Interviewer: The surface this nanobody covers is a largely helical patch, with an adjoining loop, on the REDY-like protein HapK from Sphingomonadaceae.

The target sequence is: MRYILHVTSRAVAGREAEYDRWYDEVHSVEMCRLPGILSCTRYRELDMTGTETGLFVADYEVETNDPAALLNSVFAAAPTMRLTDSIDMESPRFTFLKPTGPERI

The starting nanobody is: EVQLVESGGGLVQAGGSLRLSCAASGFTFSDNVMYWYRQAPGKQRVVVASIDIDGKTHYSNSVKGRFTISRDNAKNTVYLQMNSLKPEDTAVYYCARNKVTSTGVIFHWGQGTQVTVSS

Predicted structure:
């Protein structure tokens, strides 16, 4: 079954550009090589005035019969991944989103 | 109360071996992913090994082939066998666990055990 794994995070203050490059060039690539992770689309959150809030968003399209087991397997793969020290270690949040129908145009 | 208590650290010559143990309590051990992290002086804490609920293991490139993580679910214990130790392996080693729950991801560390590898 297909879900979106919605991940939000923040960089260490002043290291946003370093974090953004690492996510684009290293992390999203490594994530998409994991079983059940099909794609990654990244966003920067804006407030209602169009100003960046500093929150980084990654939406992973995932295929799984067990979302919790998928996420456990992602965390278990962490030793094989290239780490960054530009991440705010307390910031990551994870949510599964279930599609309810086709895109409305 | 969740507890993770590391032991087995010490001083060892380069090329030597150590076996670390981590005794866990206060949670259902068998349904948690278990980890070893290390923190060298002045550096960020990094993950070097993991073992999942099915016993599948992962290693960082820096320790692959030299370190072996294992678990004993009957004893609520995770181990790290460290062979062919190098001075760059000098660090505080931390046991850690996580579990995905309906409200988030639970993560805990132990207090750490010092490993010092002399040249």
């Amino acid at each position: 079954m297909r879900y979106i794994l919605h991940v939000t995070s923040r960089a260490v203050a002043g290291r946003e550009a370093e974090y953004d490059r690492w996510y684009d060039e290293v992390h999203s690539v490594e994530m998409c090589r994991l079983p059940g992770i099909l794609s990654c689309t990244r966003y920067r959150e804006l407030d209602m005035t169009g100003t960046e809030t500093g929150l980084f968003v990654a939406d992973y399209e995932v295929e799984t019969n067990d979302p919790a087991a998928l996420l456990n397997s992602v965390f278990a793969a962490a030793p094989t991944m290239r780490l960054t020290d530009s991440i705010d270690m307390e910031s990551p949040r994870f949510t599964f989103l279930k599609p309810t129908g086709p895109e409305r145009i | 109360e969740v507890q993770l208590v590391e032991s087995g650290g010490g001083l060892v010559q380069a090329g030597g071996s150590l076996r670390l143990s981590c005794a866990a309590s206060g949670f259902t051990f068998s349904d948690n992913v278990m980890y070893w992290y290390r923190q060298a002086p002045g550096k960020q804490r990094v993950v070097v090994a993991s073992i999942d609920i099915d016993g599948k293991t992962h290693y960082s490139n820096s320790v692959k082939g030299r370190f072996t993580i294992s678990r004993d679910n009957a004893k609520n214990t995770v181990y790290l066998q460290m062979n062919s130790l190098k001075p760059e392996d000098t660090a505080v080693y931390y046991c850690a666990r996580n579990k995905v729950t309906s409200t988030g991801v639970i993560f805990h560390w132990g207090q750490g055990t010092q490993v010092t590898v002399s040249s």

How should we read the trials?

Designer: Every structure and binding outcome here is a computational prediction, with no assay behind it. Each trial modifies the template, meaning the best design so far, and is compared with it. Numbering runs sequentially along each chain and follows no antibody scheme.

Interviewer: We begin with the binder's Val33 to Ile, Tyr35 to Lys and Ser50 to Arg. What happens?

Designer: Val33 rests against target Asn72 and Ala76, while Tyr35 and Ser50 hydrogen-bond to the target backbone at Phe75 and Ala76, respectively. The modelled interaction gets much weaker, and no reliable pose emerges. Long, positive side chains may suit this mostly nonpolar patch poorly.

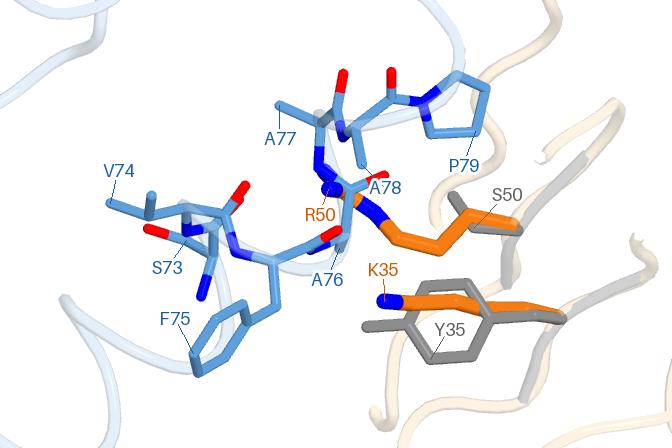
Tyr35 to Lys and Ser50 to Arg overlaid on the template's pose, with old side chains gray, new ones orange and target residues, including Phe75 and Ala76, blue. Throughout, dashed lines are the polar contacts of just the one model drawn; the discussion ignores those that don't recur across predictions.

Interviewer: What about Val33 to Lys, Asn98 to Arg and Val100 to Ile?

Designer: Val33 meets target Asn72 and Ala76, Asn98 lies against Phe75, and Val100 covers Ala68, Leu71, Asn72 and Phe75. Predicted binding drops sharply. The binder has no dependable placement, perhaps because the added charges are costly to bury.

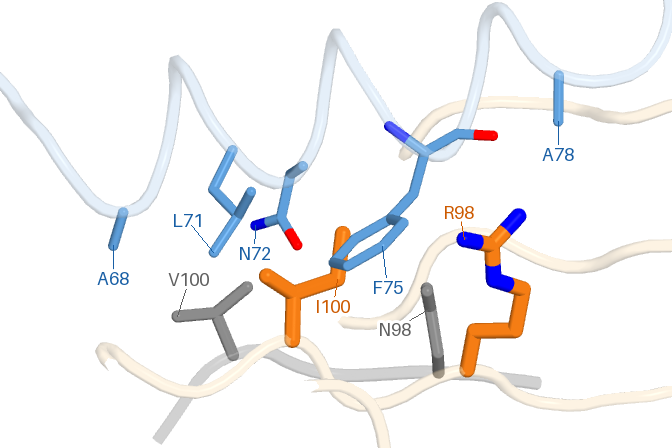
Val100 to Ile and Asn98 to Arg, overlaid on the template's pose near target Leu71, Asn72 and Phe75.

Interviewer: And Ser50 to Glu alone?

Designer: Ser50, in CDR2, sits against target Ala76 and Pro79 while bonding to the Ala76 backbone. This substitution greatly weakens the modelled interaction and leaves the pose uncertain. Glutamate is probably too large here, and it cannot donate a hydrogen bond to a backbone carbonyl.

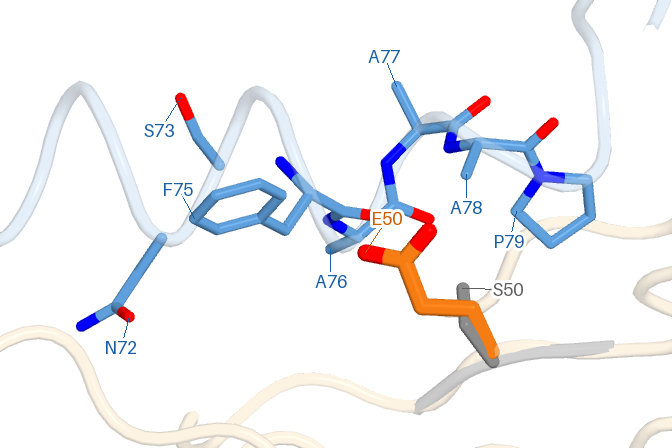
Ser50 to Glu, overlaid on the template's pose near target Ala76 and Pro79.

Interviewer: How do Val33 to Tyr, Tyr35 to Trp, Asn98 to Gly and Lys99 to Glu fare?

Designer: Val33 touches target Asn72 and Ala76, Tyr35 and Asn98 touch Phe75, and Lys99 has no consistent partner. The modelled interaction is far weaker, without a convincing pose. Larger rings in CDR1 could crowd the target surface, though the CDR3 changes may also matter.

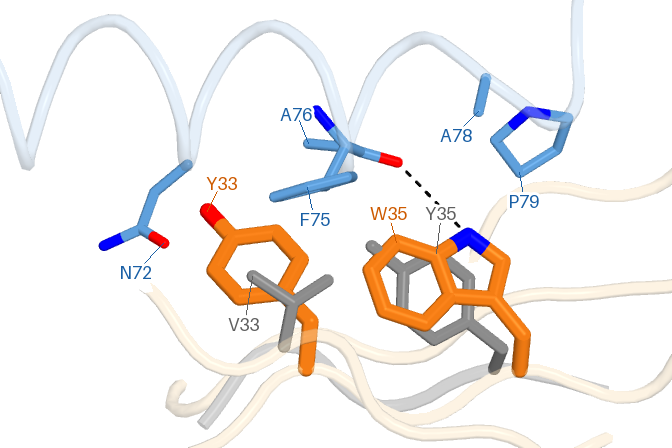
Tyr35 to Trp and Val33 to Tyr beside target Asn72, Phe75 and Ala76.

Interviewer: What does Ser50 to Thr do?

Designer: It adds a methyl group where serine meets target Ala76 and Pro79. The modelled interaction gets weaker. Threonine keeps serine's contacts, but binder Tyr35 loses its hydrogen bond to the target's Phe75 backbone, and Val100 loses contact with Phe75. The extra bulk may nudge the binder out of position.

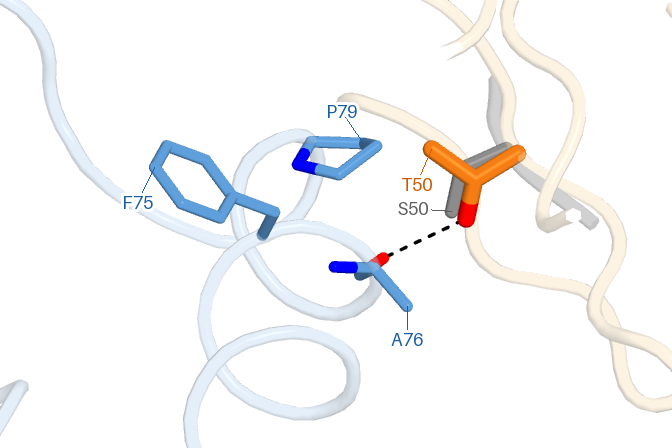
Ser50 to Thr beside target Phe75, Ala76 and Pro79.

Interviewer: Next, Val33 to Ile, Asn98 to Thr and Lys99 to Gly?

Designer: Val33 contacts target Asn72 and Ala76, Asn98 contacts Phe75, and Lys99 holds nothing steadily. Binding is predicted to be much weaker. With no trustworthy pose, there are no contacts to explain why.

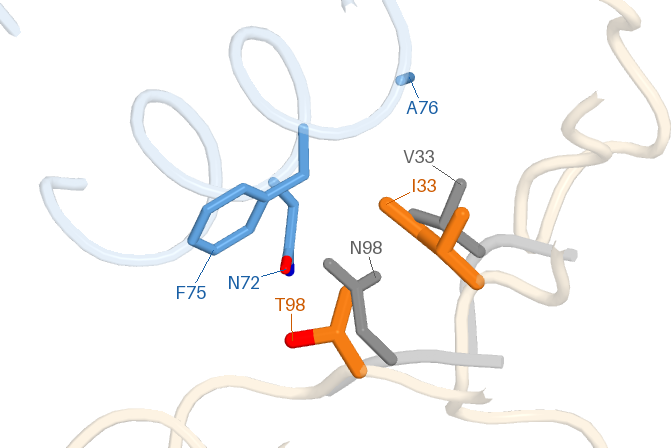
Val33 to Ile and Asn98 to Thr beside target Asn72, Phe75 and Ala76.

Interviewer: And Tyr35 to Asp, His58 to Tyr and Tyr59 to Lys?

Designer: Tyr35 engages target Phe75. His58 bonds to the target's Ala76 backbone and spans Ala76, Ala77, Pro79 and Thr80, while Tyr59 grazes the last two. The modelled interaction weakens greatly, and the pose is unresolved. Putting a charge beside Phe75 is one possible cause.

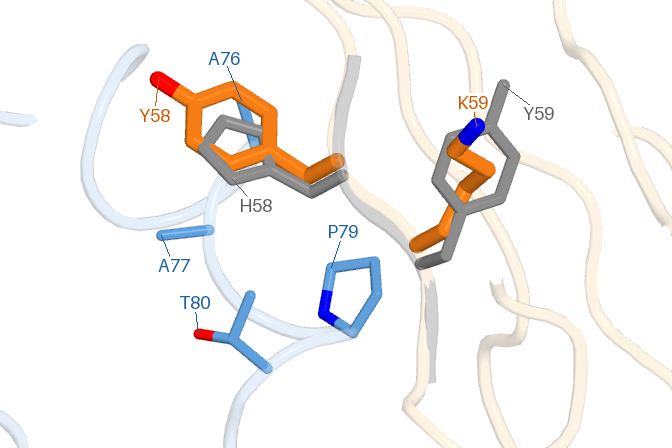
His58 to Tyr and Tyr59 to Lys beside target Ala76, Ala77, Pro79 and Thr80.

Interviewer: What about Ile53 to Pro?

Designer: Ile53, in CDR2, makes no lasting target contact. The modelled interaction gets stronger, and this variant becomes the template. Proline has no steady partner either, but binder Tyr35 now touches target Ala76, Asn98 hydrogen-bonds to Asn72, and Val105 reaches Leu71. Meanwhile, Val33 leaves Asn72, and Tyr35 and Gln44 lose their bonds to the target backbone. Proline may act indirectly by stiffening its loop.

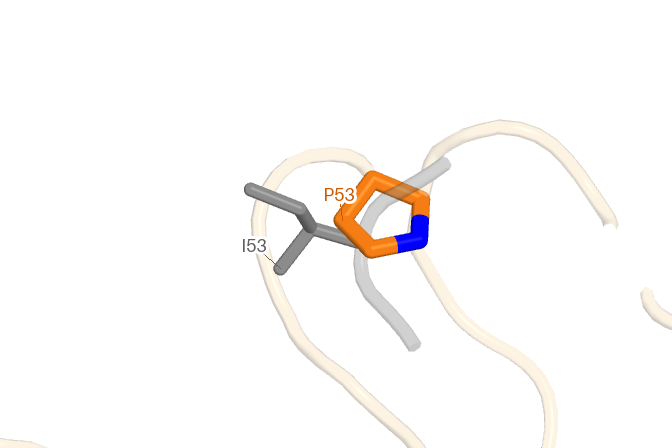
Ile53 to Pro, with no target residue near enough to draw.

Interviewer: How about Ser50 to Thr, Tyr59 to Trp, Val105 to Ala and Phe107 to Leu?

Designer: Ser50 sits at target Ala76 and Pro79, and Tyr59 brushes Pro79 and Thr80. Val105 touches Leu71 and, like Phe107, the target's Phe75. A much weaker interaction is predicted, with no settled pose. Thr50 is unfavorable alone, and shrinking the CDR3 side chains may also uncover Phe75.

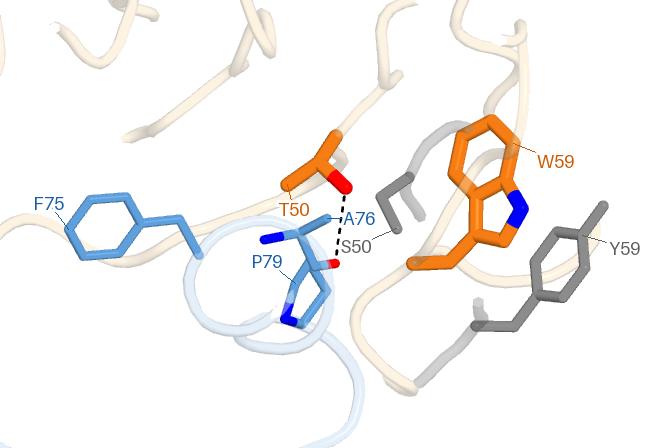
Ser50 to Thr and Tyr59 to Trp beside target Phe75, Ala76 and Pro79.

Interviewer: Then Tyr35 to Val, Ser50 to Trp, His58 to Gln and Tyr59 to Val?

Designer: Tyr35 lies against target Phe75 and Ala76, Ser50 and His58 bond to the Ala76 backbone, and Tyr59 skims Pro79 and Thr80. Modelled binding falls steeply, and no placement is credible. Tryptophan is a likely culprit, since even threonine seems too bulky there, but this trial doesn't isolate it.

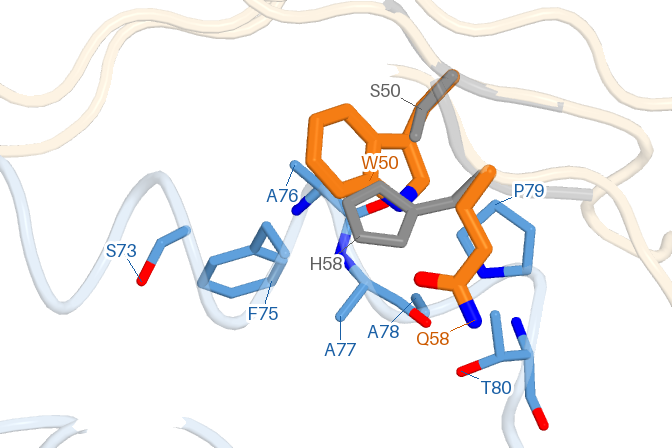
Ser50 to Trp and His58 to Gln, overlaid on the template's pose near target Ala76, Ala77 and Pro79.

Interviewer: What follows from Asn98 to Val, Lys99 to Ala and Thr103 to Asp?

Designer: Among these CDR3 residues, only Asn98 has a steady contact, a hydrogen bond to target Asn72. The modelled interaction strengthens, so all three substitutions enter the template. Val98 presses against target Phe75, while framework Gln44 bonds to the backbone of Asp85 and Ile87 and touches Met89. Valine plausibly suits the aromatic ring, although the gain belongs to the whole set.

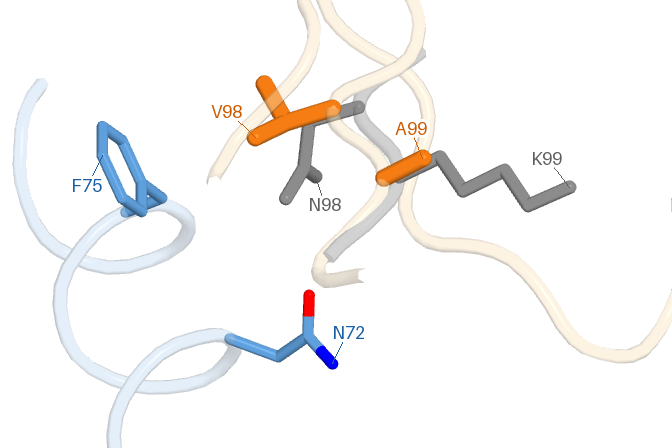
Asn98 to Val and Lys99 to Ala with target Asn72 and Phe75.

Interviewer: And Val105 to Thr?

Designer: Val105 nestles against target Phe75 and Phe94. The modelled interaction becomes far weaker. The pose shifts, with Thr105 bonding to the target's Pro92 backbone, while binder Tyr35 loses hold of Ala76 and Gln44 loses its bond to Asp85. Threonine is about valine's size, so the likely problem is a hydroxyl in a nonpolar spot.

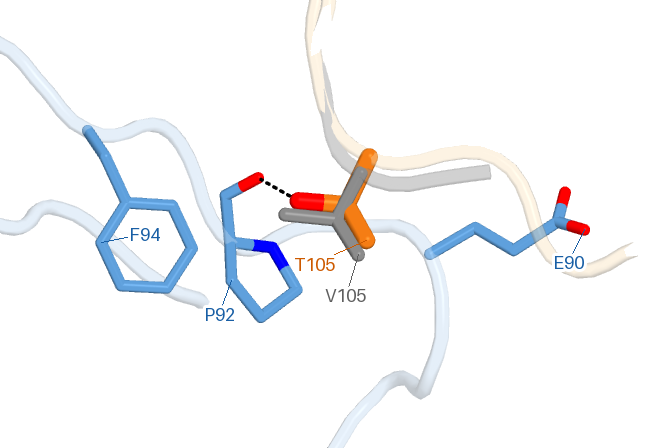
Val105 to Thr near target Glu90, Pro92 and Phe94, with the template overlaid on the variant's pose.

Interviewer: What of Tyr35 to Phe, Tyr59 to Asn, Val98 to Ala and Phe107 to Tyr?

Designer: Tyr35, Val98 and Phe107 all contact target Phe75, with Tyr35 also bonding to the Ala76 backbone, and Tyr59 grazes Pro79 and Thr80. Together the substitutions weaken predicted binding greatly. Phe35 keeps the packing without the bond, and Asn59 stays peripheral. Ala98 loses Phe75, which Tyr107 hardly reaches. Binder Gln44 also loses its hydrogen bonds, and Val46 its contact with target Leu83. Thinner coverage of Phe75 probably contributes.

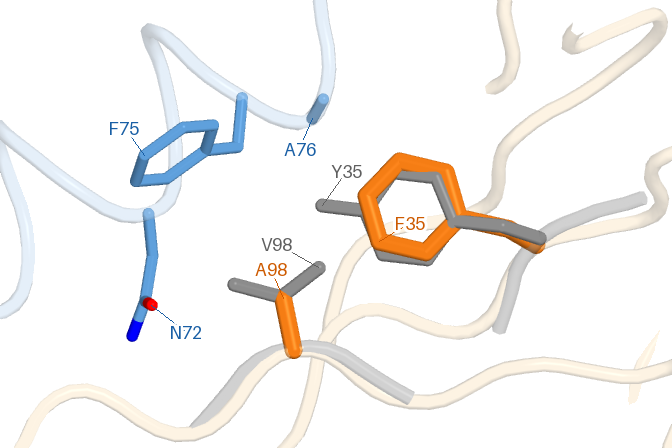
Tyr35 to Phe and Val98 to Ala beside target Asn72, Phe75 and Ala76.

Interviewer: How do Val33 to Ile, His58 to Tyr, Val98 to Thr and Asp103 to Thr turn out?

Designer: Val33 touches target Ala76, His58 spans Ala76, Ala77, Pro79 and Thr80, Val98 meets Phe75, and Asp103 has no regular partner. The modelled interaction is much weaker, with no clear pose. Crowding near Ala76 or added polarity beside Phe75 could be responsible.

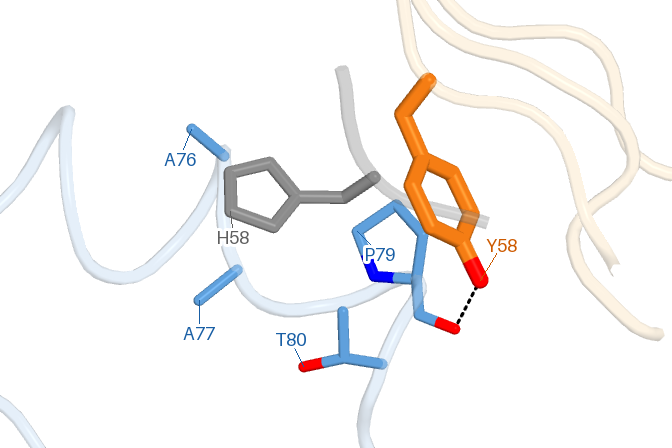
His58 to Tyr beside target Ala76, Ala77, Pro79 and Thr80.

Interviewer: And Tyr35 to Val, Pro53 to Leu, Asp54 to Gly and His58 to Met?

Designer: Tyr35 and His58 both lie against the helical patch and bond to the target's Ala76 backbone, while Pro53 and Asp54 lack stable contacts. The modelled interaction gets stronger, making this the template. Val35 and Gly54 have no steady partners, Leu53 brushes target Asn72, and Met58 keeps only Ala77. Binder Val33 regains Asn72. In the framework, Gln39 bonds to target Asp85 and Arg45 to the Thr84 backbone, while Gln44 gives up its Ile87 bond and its packing against Asp85 and Met89. A small reseating against the target loop may outweigh the losses, but no single substitution can be credited.

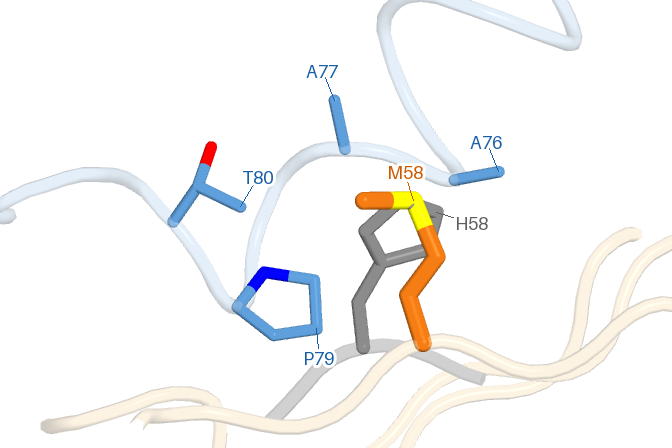
His58 to Met beside target Ala76, Ala77, Pro79 and Thr80.

Interviewer: What does Val100 to Asn do?

Designer: Val100 covers target Ala68, Leu71 and Phe75. Predicted binding weakens. Asn100 keeps Leu71 and hydrogen-bonds to Asn72, but loses Ala68 and Phe75. The new bond apparently fails to repay the lost nonpolar contact.

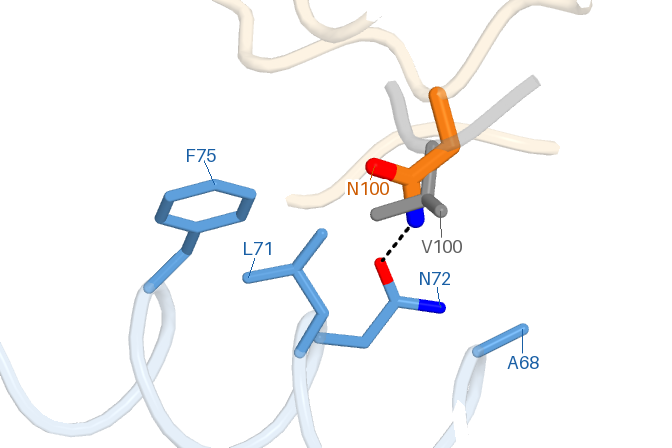
Val100 to Asn beside target Ala68, Leu71, Asn72 and Phe75.

Interviewer: How about Ser50 to Tyr, Asp52 to Glu, Val100 to Lys and Phe107 to Tyr?

Designer: Ser50 bonds to target Ala76, which Asp52 just reaches. Val100 covers Ala68, Leu71 and Phe75, and Phe107 meets the target's Phe75 and Phe94. The modelled interaction gets far weaker, and the binder cannot be placed reliably. Bulk at position 50 and charge at position 100 are plausible causes.

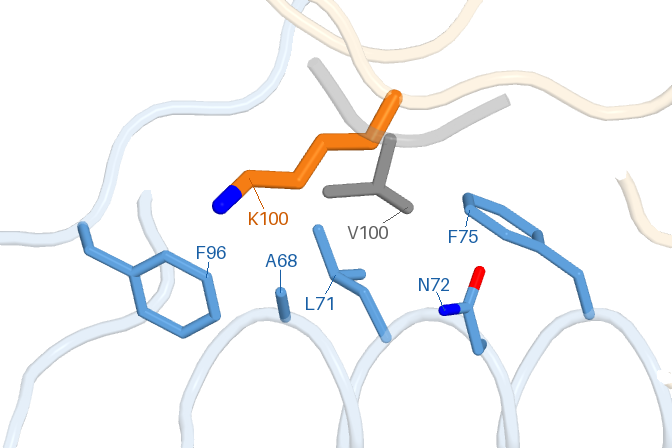
Val100 to Lys, overlaid on the template's pose near target Ala68, Leu71 and Phe75.

Interviewer: Which design is best overall?

Designer: The current template, which differs from the start by Tyr35 to Val, Ile53 to Leu, Asp54 to Gly, His58 to Met, Asn98 to Val, Lys99 to Ala and Thr103 to Asp. Its modelled interaction is far stronger than the starting nanobody's, and its interface is predicted with confidence.

Its sequence is: EVQLVESGGGLVQAGGSLRLSCAASGFTFSDNVMVWYRQAPGKQRVVVASIDLGGKTMYSNSVKGRFTISRDNAKNTVYLQMNSLKPEDTAVYYCARVAVTSDGVIFHWGQGTQVTVSS

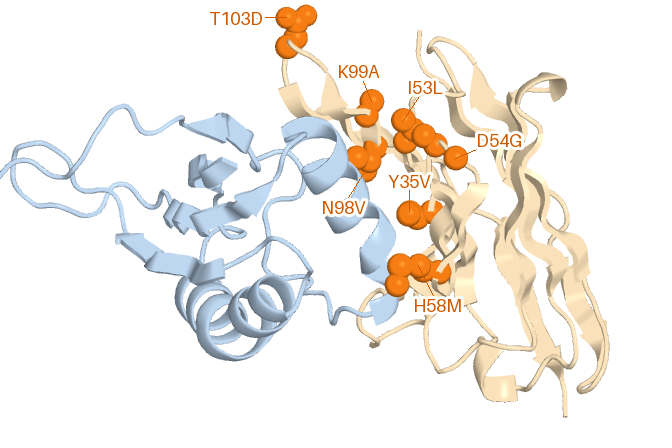
The whole final complex, with the target pale blue, the binder pale orange and side chains that differ from the start as orange spheres.

Interviewer: So what does this target want from a binder?

Designer: The predictions favor nonpolar side chains around target Phe75, supplied by binder Val98, Val100, Val105 and Phe107, with the last two also covering Phe94. They favor a small hydrogen-bond donor, Ser50, at the Ala76 backbone, with binder Val33, Val47 and Met58 lying along the neighboring helical surface. At the target loop they favor polar framework residues: Gln39 and Gln44 hydrogen-bond to Asp85, and Arg45 forms a salt bridge with it.

They argue against enlarging Ser50 or making Val100 or Val105 polar, even when a new hydrogen bond appears. Larger residues at position 33 also fare poorly, though they only ever appear alongside other substitutions. Positions 35 and 58 can give up their hydrogen bonds in a suitable combination, and position 53 shows that a residue with little direct contact can still influence predicted binding.